The target was an F-box domain-containing protein from an unclassified Rotaria, possibly a single domain of it, and the binder was a 94-residue minibinder.

Target sequence: MECSCIGLFDLPDEILLMIFKKLENVEIFYSLMDINMRLNQIVSDPIFTSQITLMKRISPLLLTSPLPHIIVDRFCLQILPKIHDKIKWLKLETLSMERILLAANNYSNLRQLDIFIMNTKTDMHLFTSKTFDFHNYFFDYLVIDRD

Starting binder sequence: MWLELEIYRPGKKKPIRVQVKDKDELRRYLDRYLESDDGDLTIVISQDDKDEEIFREALEVIFESLKKYMKRRAKKKSKPDLRFTFQVVDDDED

Here is the predicted structure of the unmutated complex.
Amino acid sequence: MECSCIGLFDLPDEILLMIFKKLENVEIFYSLMDINMRLNQIVSDPIFTSQITLMKRISPLLLTSPLPHIIVDRFCLQILPKIHDKIKWLKLETLSMERILLAANNYSNLRQLDIFIMNTKTDMHLFTSKTFDFHNYFFDYLVIDRD
Amino acid sequence: MWLELEIYRPGKKKPIRVQVKDKDELRRYLDRYLESDDGDLTIVISQDDKDEEIFREALEVIFESLKKYMKRRAKKKSKPDLRFTFQVVDDDED
């Protein structure tokens, strides 16, 4: 599988850290997690895991937009189960909120949660009643380790 | 003293700051300010030290209040932005 001799990953870890700090954390995890053991160690640094933003801000009017479904899918299925206990600050928008908060057993080190209310017609689906109670699942998984 | 609530409203120089003693008081404040028609609103809820039970109970109240707000908001033409921040503000003495 080795084709090229010199590339990005030939750089020292400190230089890679500086490069990755210029990217959004979502891009770092989506693109780099599970490529190899070295990259997993780098992206697992608290500088990347402690603050996770799972939505986009669209200028010029400060509109909040959900991430593409494929990115949310990978986060919920593959990334959050591995880093959930390292997240201290989580930023969400309301459309993806339930999936994200249920993607891990707990968020035990979470110290700040920002919820941005989307101005879209689908916001109502998130909070409309269903026979199965969304908030019971949410509270069971959010902060409490249940034995 | 359960939580501190700060409410930032557009065009107001100072945020509203209140100490909230329990779930019922938190619910009353959130419902009051979420019913307002004042445009963009930022609500910051703070606890001194992470207490998992308080964190969980506060989120329950927040989500109950958001459910009511979103139902009312669906009926309005203009939809201002709303932000919630729930945080632990403590200095860690170790």
């Amino acid at each position: 599988m080795e084709c090229s001799c010199i590339g990005l990953f030939d750089l020292p870890d400190e230089i890679l850290l500086m490069i990755f700090k210029k990217l959004e954390n979502v891009e770092i995890f989506y693109s780099l997690m599970d490529i190899n053991m070295r990259l997993n160690q780098i992206v697992s640094d608290p500088i990347f895991t402690s603050q996770i933003t799972l939505m986009k801000r669209i200028s010029p009017l400060l509109l909040t937009s959900p991430l593409p479904h494929i990115i949310v899918d990978r986060f919920c299925l593959q990334i959050l189960p591995k880093i959930h206990d390292k997240i201290k600050w989580l930023k969400l928008e309301t459309l993806s909120m339930e999936r994200i908060l249920l993607a891990a057993n707990n968020y035990s080190n979470l110290r700040q949660l920002d919820i941005f209310i989307m101005n879209t017609k689908t916001d109502m689906h998130l909070f409309t009643s269903k026979t199965f109670d969304f908030h019971n699942y949410f509270f069971d998984y959010l902060v409490i380790d249940r034995d | 003293m359960w939580l501190e609530l700060e409410i930032y409203r557009p065009g107001k120089k100072k945020p509203i700051r209140v100490q909230v003693k329990d779930k019922d008081e938190l619910r009353r404040y959130l419902d009051r300010y979420l019913e307002s028609d004042d445009g963009d609103l930022t609500i910051v809820i703070s606890q001194d030290d992470k207490d998992e039970e308080i964190f969980r109970e506060a989120l329950e109240v927040i989500f109950e209040s958001l459910k009511k707000y979103m139902k009312r908001r669906a009926k309005k033409k203009s939809k201002p932005d709303l932000r919630f921040t729930f945080q632990v503000v403590d200095d860690d003495e170790d």

The site centered on a target strand running from Gln112 to Phe116 and the loops at either end. In the starting model, the binder's fourth strand paired with this segment through backbone hydrogen bonds, while its second helix lay against hydrophobic target residues, including Met97, Ile117, Phe127 and Phe139. All structures here were computer models, and every outcome was a prediction drawn from them rather than a measurement. Each design was compared with the parent sequence, meaning the best one up to that point.

## Design 1: E52V and R56F

E52V and R56F, both in the second helix, were predicted to destabilize the complex. Binder Glu52 had only grazed target Val143, while Arg56 had rested on target Phe139. Hydrophobic replacements might seem suited to such neighbors, but the variant had no reliable placement on the target, so neither edit could be singled out.

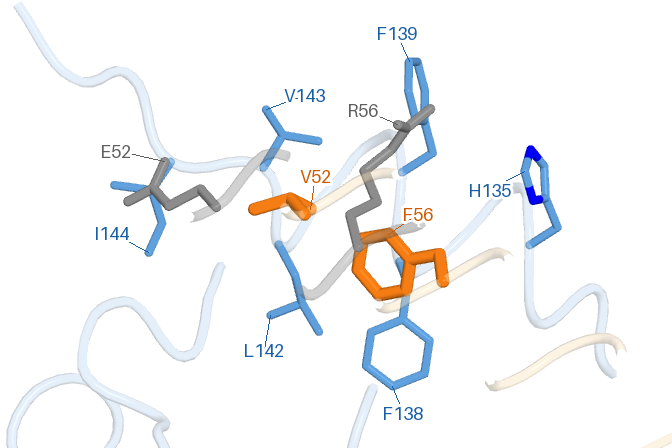
R56F and E52V near target Phe138, Phe139 and Val143, with old side chains in gray, new ones in orange and target residues in blue. Only one of the repeated predictions is pictured each time, with dashes for its possible hydrogen bonds; the text goes by what most predictions agree on, which may be fewer bonds.

## Design 2: K67R

The helix edit K67R was also expected to destabilize the complex. Binder Lys67 had made marginal contact with target Phe127. Arginine kept the positive charge in a broader group, yet the model no longer settled on a dependable binding mode. So light an original contact did not explain the loss.

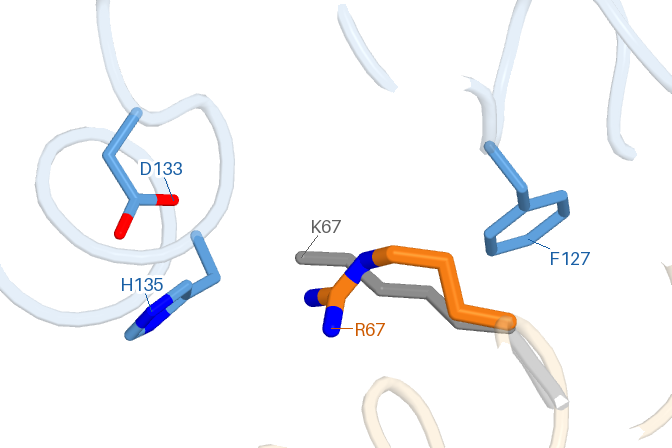
K67R laid onto the earlier pose, near target Phe127, Asp133 and His135.

## Design 3: F84I

F84I, in the fourth strand, was predicted to stabilize the complex and entered the parent sequence. Both residues made the same backbone pairing with target Ile115, and binder Met70 gained a contact with target Thr94. Isoleucine is smaller than phenylalanine and well suited to strands, so it may have let the strand and helix seat more comfortably.

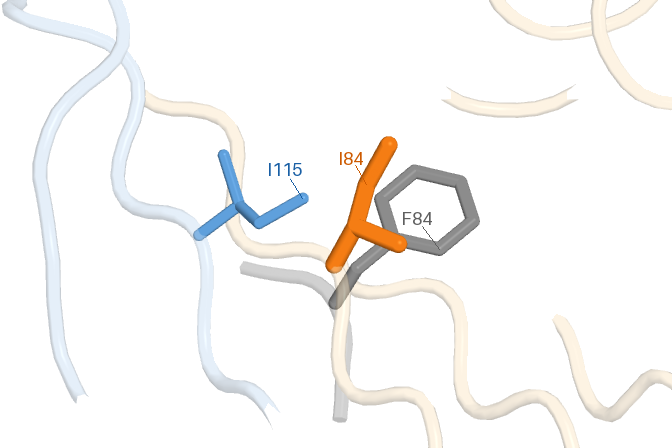
F84I beside target Ile115.

## Design 4: F86L and V88I

Two more strand edits, F86L and V88I, left predicted stability about the same and were not kept. Binder residue 86 still paired with the backbone of target Leu113. Residue 88 still paired with target Arg111 and lay against it, so its extra methyl group found no new partner.

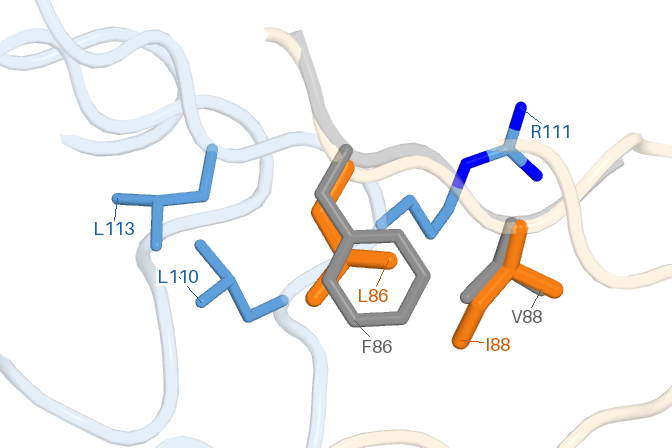
F86L and V88I near target Leu110, Arg111 and Leu113, with the old binder laid onto the new pose.

## Design 5: F55G, T85Y and Q87Y

Combining F55G in the helix with T85Y and Q87Y in the strand was predicted to destabilize the complex severely. Binder Phe55 had covered target Leu110. Binder Thr85 and Gln87 had both leaned on target Gln112, with Thr85 also hydrogen-bonding to target Asp114. No trustworthy pose remained. Glycine removes a side chain and tends to loosen helices, and the tyrosines may have crowded the strand, but these effects could not be separated.

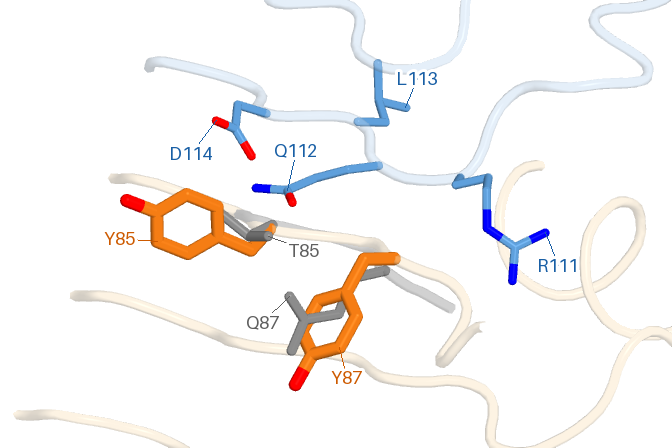
T85Y and Q87Y laid onto the earlier pose, near target Gln112 and Asp114.

## Design 6: F86L

On its own, F86L made no appreciable difference to predicted stability, and the parent sequence stood. The backbone pairing with target Leu113 persisted. As in Design 4, the aromatic ring appeared dispensable, probably because this position met the target mainly through its backbone.

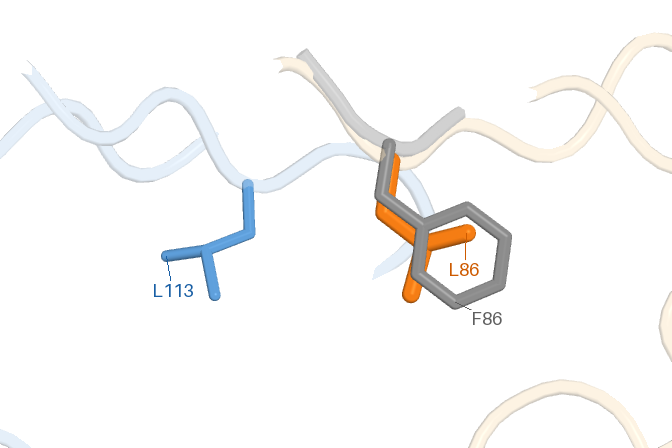
F86L beside target Leu113, with the old binder laid onto the new pose.

## Design 7: F63M, D81N and V88I

F63M in the helix, D81N in the loop before the strand and V88I were together predicted to stabilize the complex, and all three were carried forward. Binder Phe63 had contacted target Met97 and Glu98, and the more flexible methionine reached Leu101 as well. Binder Asn81 brushed target Asn119 in addition to Ile117, while Ile88 behaved like valine. Elsewhere, binder Lys50 gained a hydrogen bond to the backbone of target Tyr107, and binder Gln87 left target Gln112. A closer fit against the target helix was a plausible contributor, though F63M was not isolated.

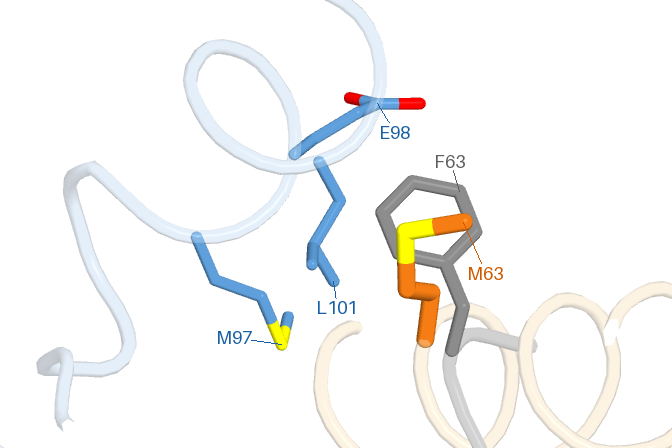
F63M against target Met97, Glu98 and Leu101.

## Design 8: K50R and R73K

The prediction for K50R, in a loop, with R73K, in the helix, was a destabilized complex. Binder Lys50 had donated hydrogen bonds to the backbone of target Tyr107, Ser108 and Leu110. In a shifted pose, Arg50 instead sat near the like-charged target Arg111. Binder residue 73 moved from target Ile117 to Asn119, and binder Met70 also left Ile117. Both edits conserved charge, but contacts suffered at both ends of the site.

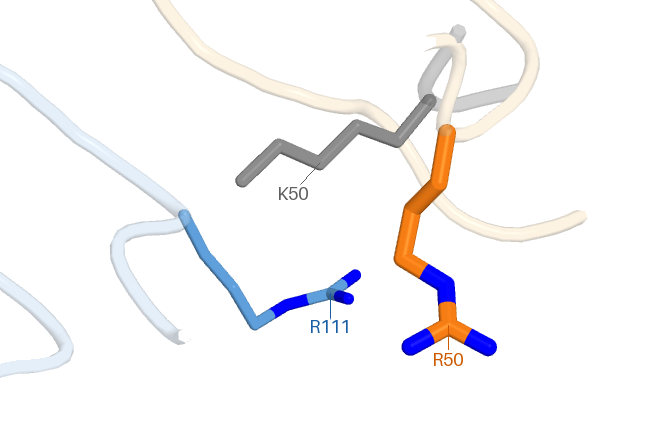
K50R near target Arg111, with the old binder laid onto the new pose.

## Design 9: K50V, F86Y and D90E

K50V, F86Y and D90E were predicted to destabilize the complex by a wide margin. Valine could not replace the side-chain hydrogen bonds of binder Lys50. Binder Tyr86 lost the pairing with target Leu113 and only skimmed target Leu62. In the loop after the strand, Glu90 failed to keep the salt bridge Asp90 had made with target Arg111. The pose shifted, and binder Leu82 lost its pairing with target Ile117, suggesting that the strand had come partly unzipped.

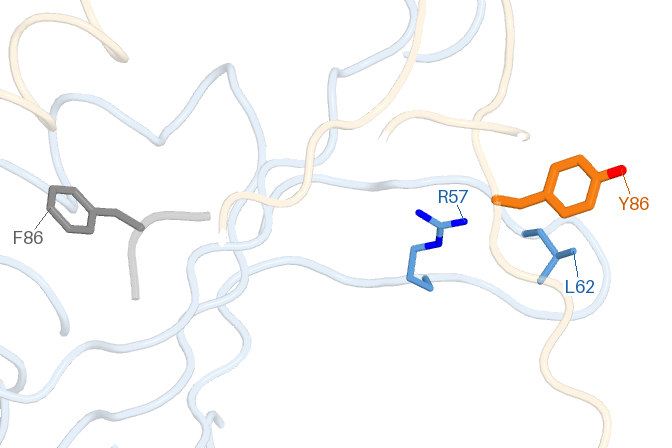
F86Y near target Arg57 and Leu62, with the old binder laid onto the new pose.

## Design 10: R83V and T85L

The strand edits R83V and T85L were computed to destabilize the complex. Binder Val83 stayed on target Phe116 but could not form the salt bridge Arg83 had made with target Asp114. Binder Leu85 touched Asp114 without threonine's hydrogen bond or its contact with target Gln112. Binder Lys50 also lost its bond to target Ser108. Leaving the acidic Asp114 with greasy neighbors in place of its polar partners was a likely cost.

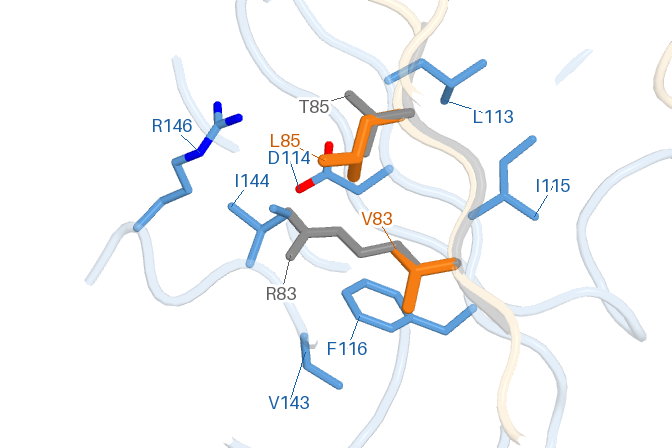
R83V and T85L near target Asp114 and Phe116, with the old binder laid onto the new pose.

## Design 11: K50R, R83V and I88M

With K50R, R83V and I88M, predicted stability was essentially unchanged, and the edits were set aside. This time binder Arg50 kept lysine's hydrogen bonds to the target loop, so arginine was not inherently incompatible there. Binder Met88 added a contact with target Leu110, and binder Gln87 returned to target Gln112. Val83 again gave up the salt bridge to target Asp114, a loss that seemed tolerable in this combination, which retained Thr85.

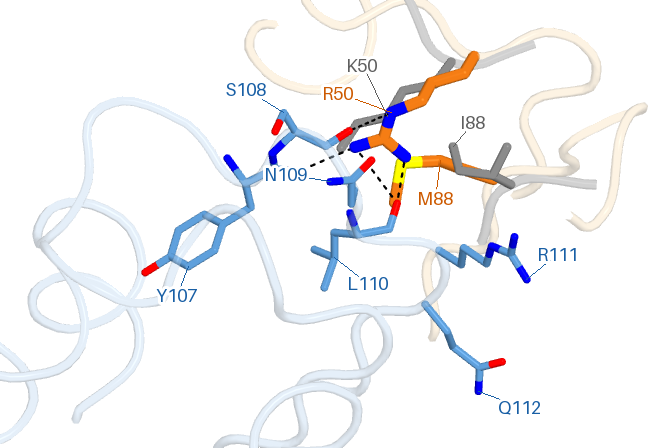
K50R and I88M along the target loop from Tyr107 to Arg111.

## Design 12: P80R

The loop edit P80R was predicted neither to stabilize nor to destabilize the complex, and it was not retained. Binder Pro80 had no consistent target partner, and arginine merely brushed target Asn119, while binder Arg73 slipped off target Ile117. The position appeared peripheral.

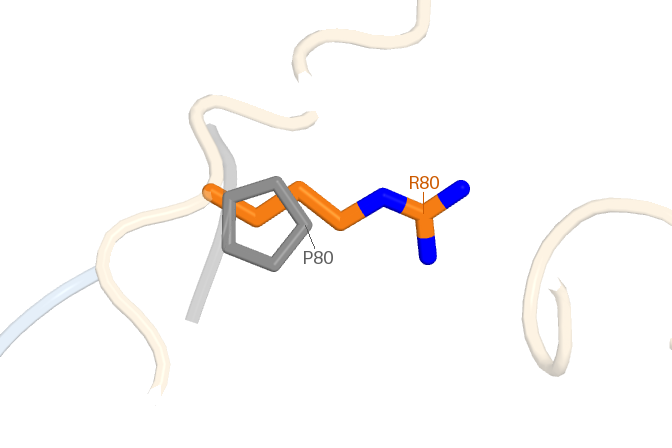
P80R, with no target residue close enough to be drawn.

## Design 13: D90W

D90W was predicted to destabilize the complex. Tryptophan still lay against target Arg111, but it lacked the negative charge for the salt bridge made by binder Asp90. Binder Lys50 also lost its bonds to target Tyr107 and Leu110, although binder Thr85 gained packing on target Asp114. A large ring was apparently a poor substitute for a small acid beside this loop.

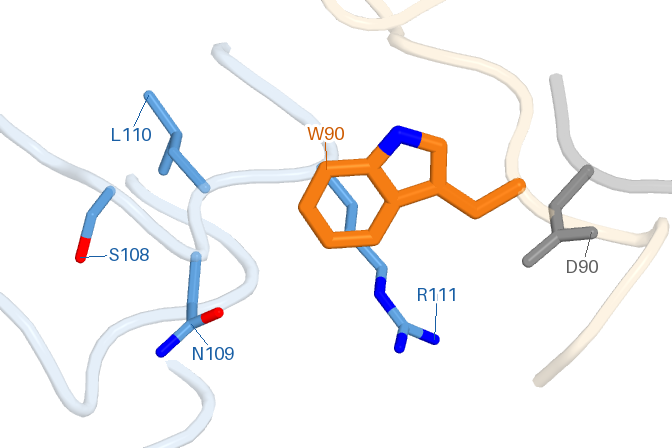
D90W near target Ser108, Asn109, Leu110 and Arg111.

## Design 14: I62Y and E93Y

A strongly destabilized complex was predicted for I62Y in the helix with E93Y in the tail. Binder Ile62 had lightly touched target Ile115, and binder Glu93 had done the same with target Arg111. The variant could not be placed with confidence. Crowding at position 62 or the loss of an acid near Arg111 may have mattered, but the faint original contacts established neither.

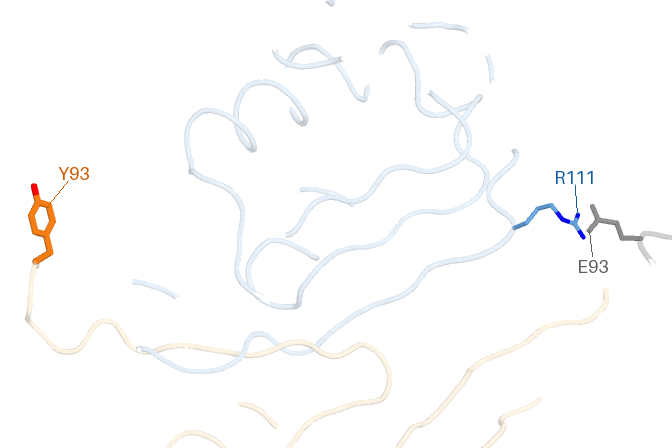
E93Y laid onto the earlier pose, near target Arg111.

## Design 15: R73E, R83A and I84M

R73E, R83A and I84M were jointly expected to destabilize the complex. The charge reversal left binder residue 73 without a steady contact, and binder Met70 also came off target Ile117. Binder Ala83 touched target Phe116 but had no salt bridge to Asp114, while binder Met84 preserved the pairing with target Ile115. Binder Gln87 regained target Gln112, but binder Lys50 lost its bonds to target Tyr107 and Leu110. The losses were too dispersed to assign to one edit.

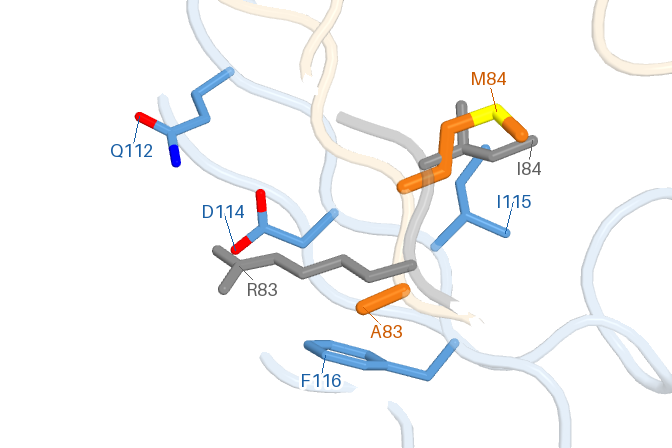
I84M and R83A near target Asp114, Ile115 and Phe116.

## Design 16: I88V

Reverting position 88 with I88V had little effect on predicted stability, so isoleucine stayed. Valine made the same backbone pairing and packing with target Arg111. This suggested that the gain in Design 7 had come from F63M, D81N or both.

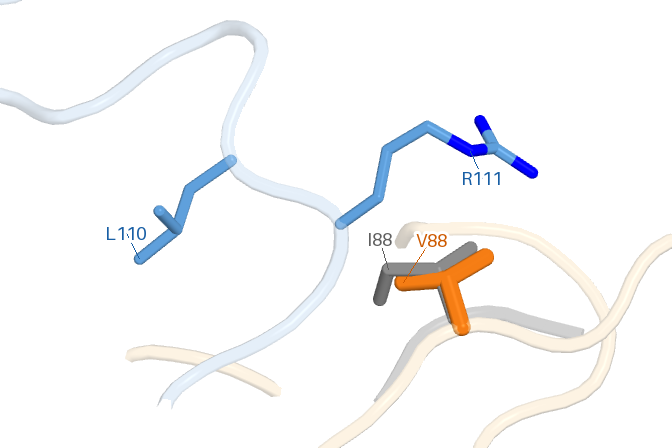
I88V near target Leu110 and Arg111.

## Design 17: L66T and R83V

L66T in the helix with R83V in the strand was predicted to stabilize the complex, and both joined the parent sequence. Binder Leu66 had packed between target Met97 and Ile115, whereas the smaller, more polar threonine met target Thr94. Binder Val83 kept target Phe116 and gave up the salt bridge to Asp114. Binder Met70 left target Thr94 and Ile117, and binder Arg73 also left Ile117. These mostly lost contacts did not explain the gain. The helix may have settled better with less bulk at position 66, but neither edit was tested alone.

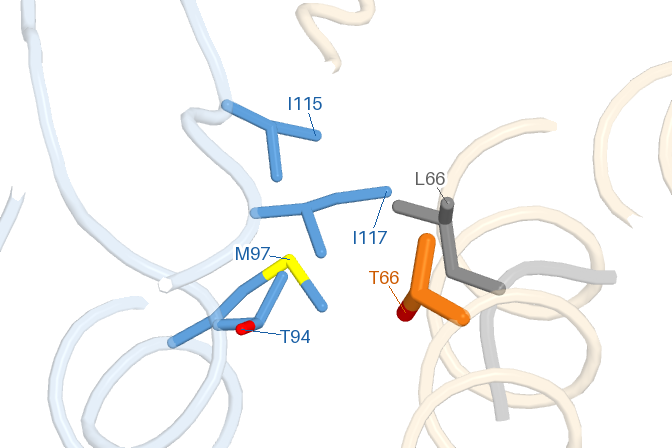
L66T among target Thr94, Met97, Ile115 and Ile117.

## Design 18: F55L, K79H and F86M

F55L, K79H and F86M left the complex about as stable as before in the prediction and were not adopted. Binder Leu55 lost phenylalanine's contact with target Leu110. In the loop, binder His79 kept lysine's packing on target Asn119 and added a hydrogen bond to its backbone. Binder Pro80 also bonded to Asn119 through its own backbone, and binder Met70 regained target Ile117. Binder Met86 stayed paired with target Leu113. Gains and losses may have canceled.

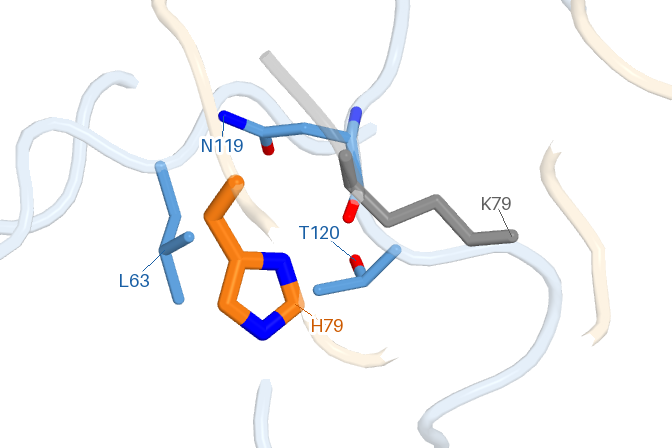
K79H near target Asn119 and Thr120.

## The resulting binder

Design 17 was the best overall, carrying F63M, L66T, D81N, R83V, F84I and V88I. It was predicted to form a far more stable complex than the starting binder, with a confidently modeled interface.

Final binder sequence: MWLELEIYRPGKKKPIRVQVKDKDELRRYLDRYLESDDGDLTIVISQDDKDEEIFREALEVIMESTKKYMKRRAKKKSKPNLVITFQIVDDDED

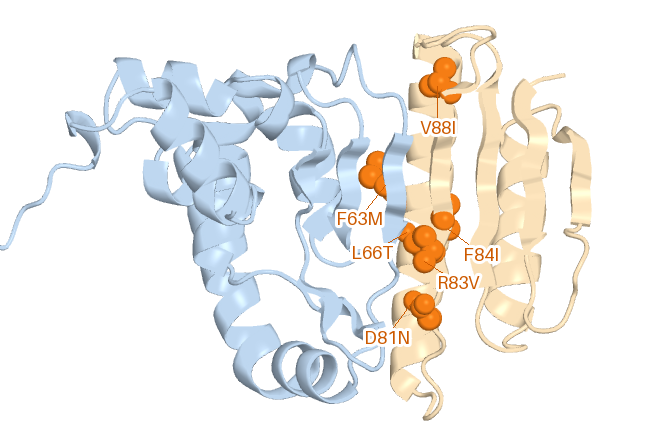
The final complex, with the target in pale blue, the binder in pale orange and side chains that differ from the start as orange spheres.

## What the predictions favored

The predictions favored an intact strand pairing, with binder residues 82, 84, 86 and 88 bonded to the backbone of target Ile117, Ile115, Leu113 and Arg111. These positions suited hydrophobic side chains. Isoleucine outperformed phenylalanine at 84, position 86 accepted phenylalanine, leucine or methionine, and 88 accepted valine or isoleucine. Between them, binder Val83 covered target Phe116, and Thr85 supplied a small polar partner for target Asp114.

The preferred helix presented binder Phe55, Leu59 and Ile62 to target Leu110, Leu101 and Ile115. A flexible Met63 met target Met97, a small Thr66 met target Thr94, and Tyr69 and Met70 met target Ile117 and Met118. Charged binder residues secured the edges: Lys50 bonded to the backbone of target Tyr107 and Ser108, Lys67 paired with target Glu98, Arg73 bonded to the backbone of target Met118, and Asp90 paired with target Arg111.

The clearest single edits to avoid were K67R and D90W. With less certainty, because these edits came in groups, the predictions also disfavored tyrosines at 62 and 85 to 87, glycine at 55, an acid at 73, and the loss of a hydrogen-bonding side chain at 50 or 85.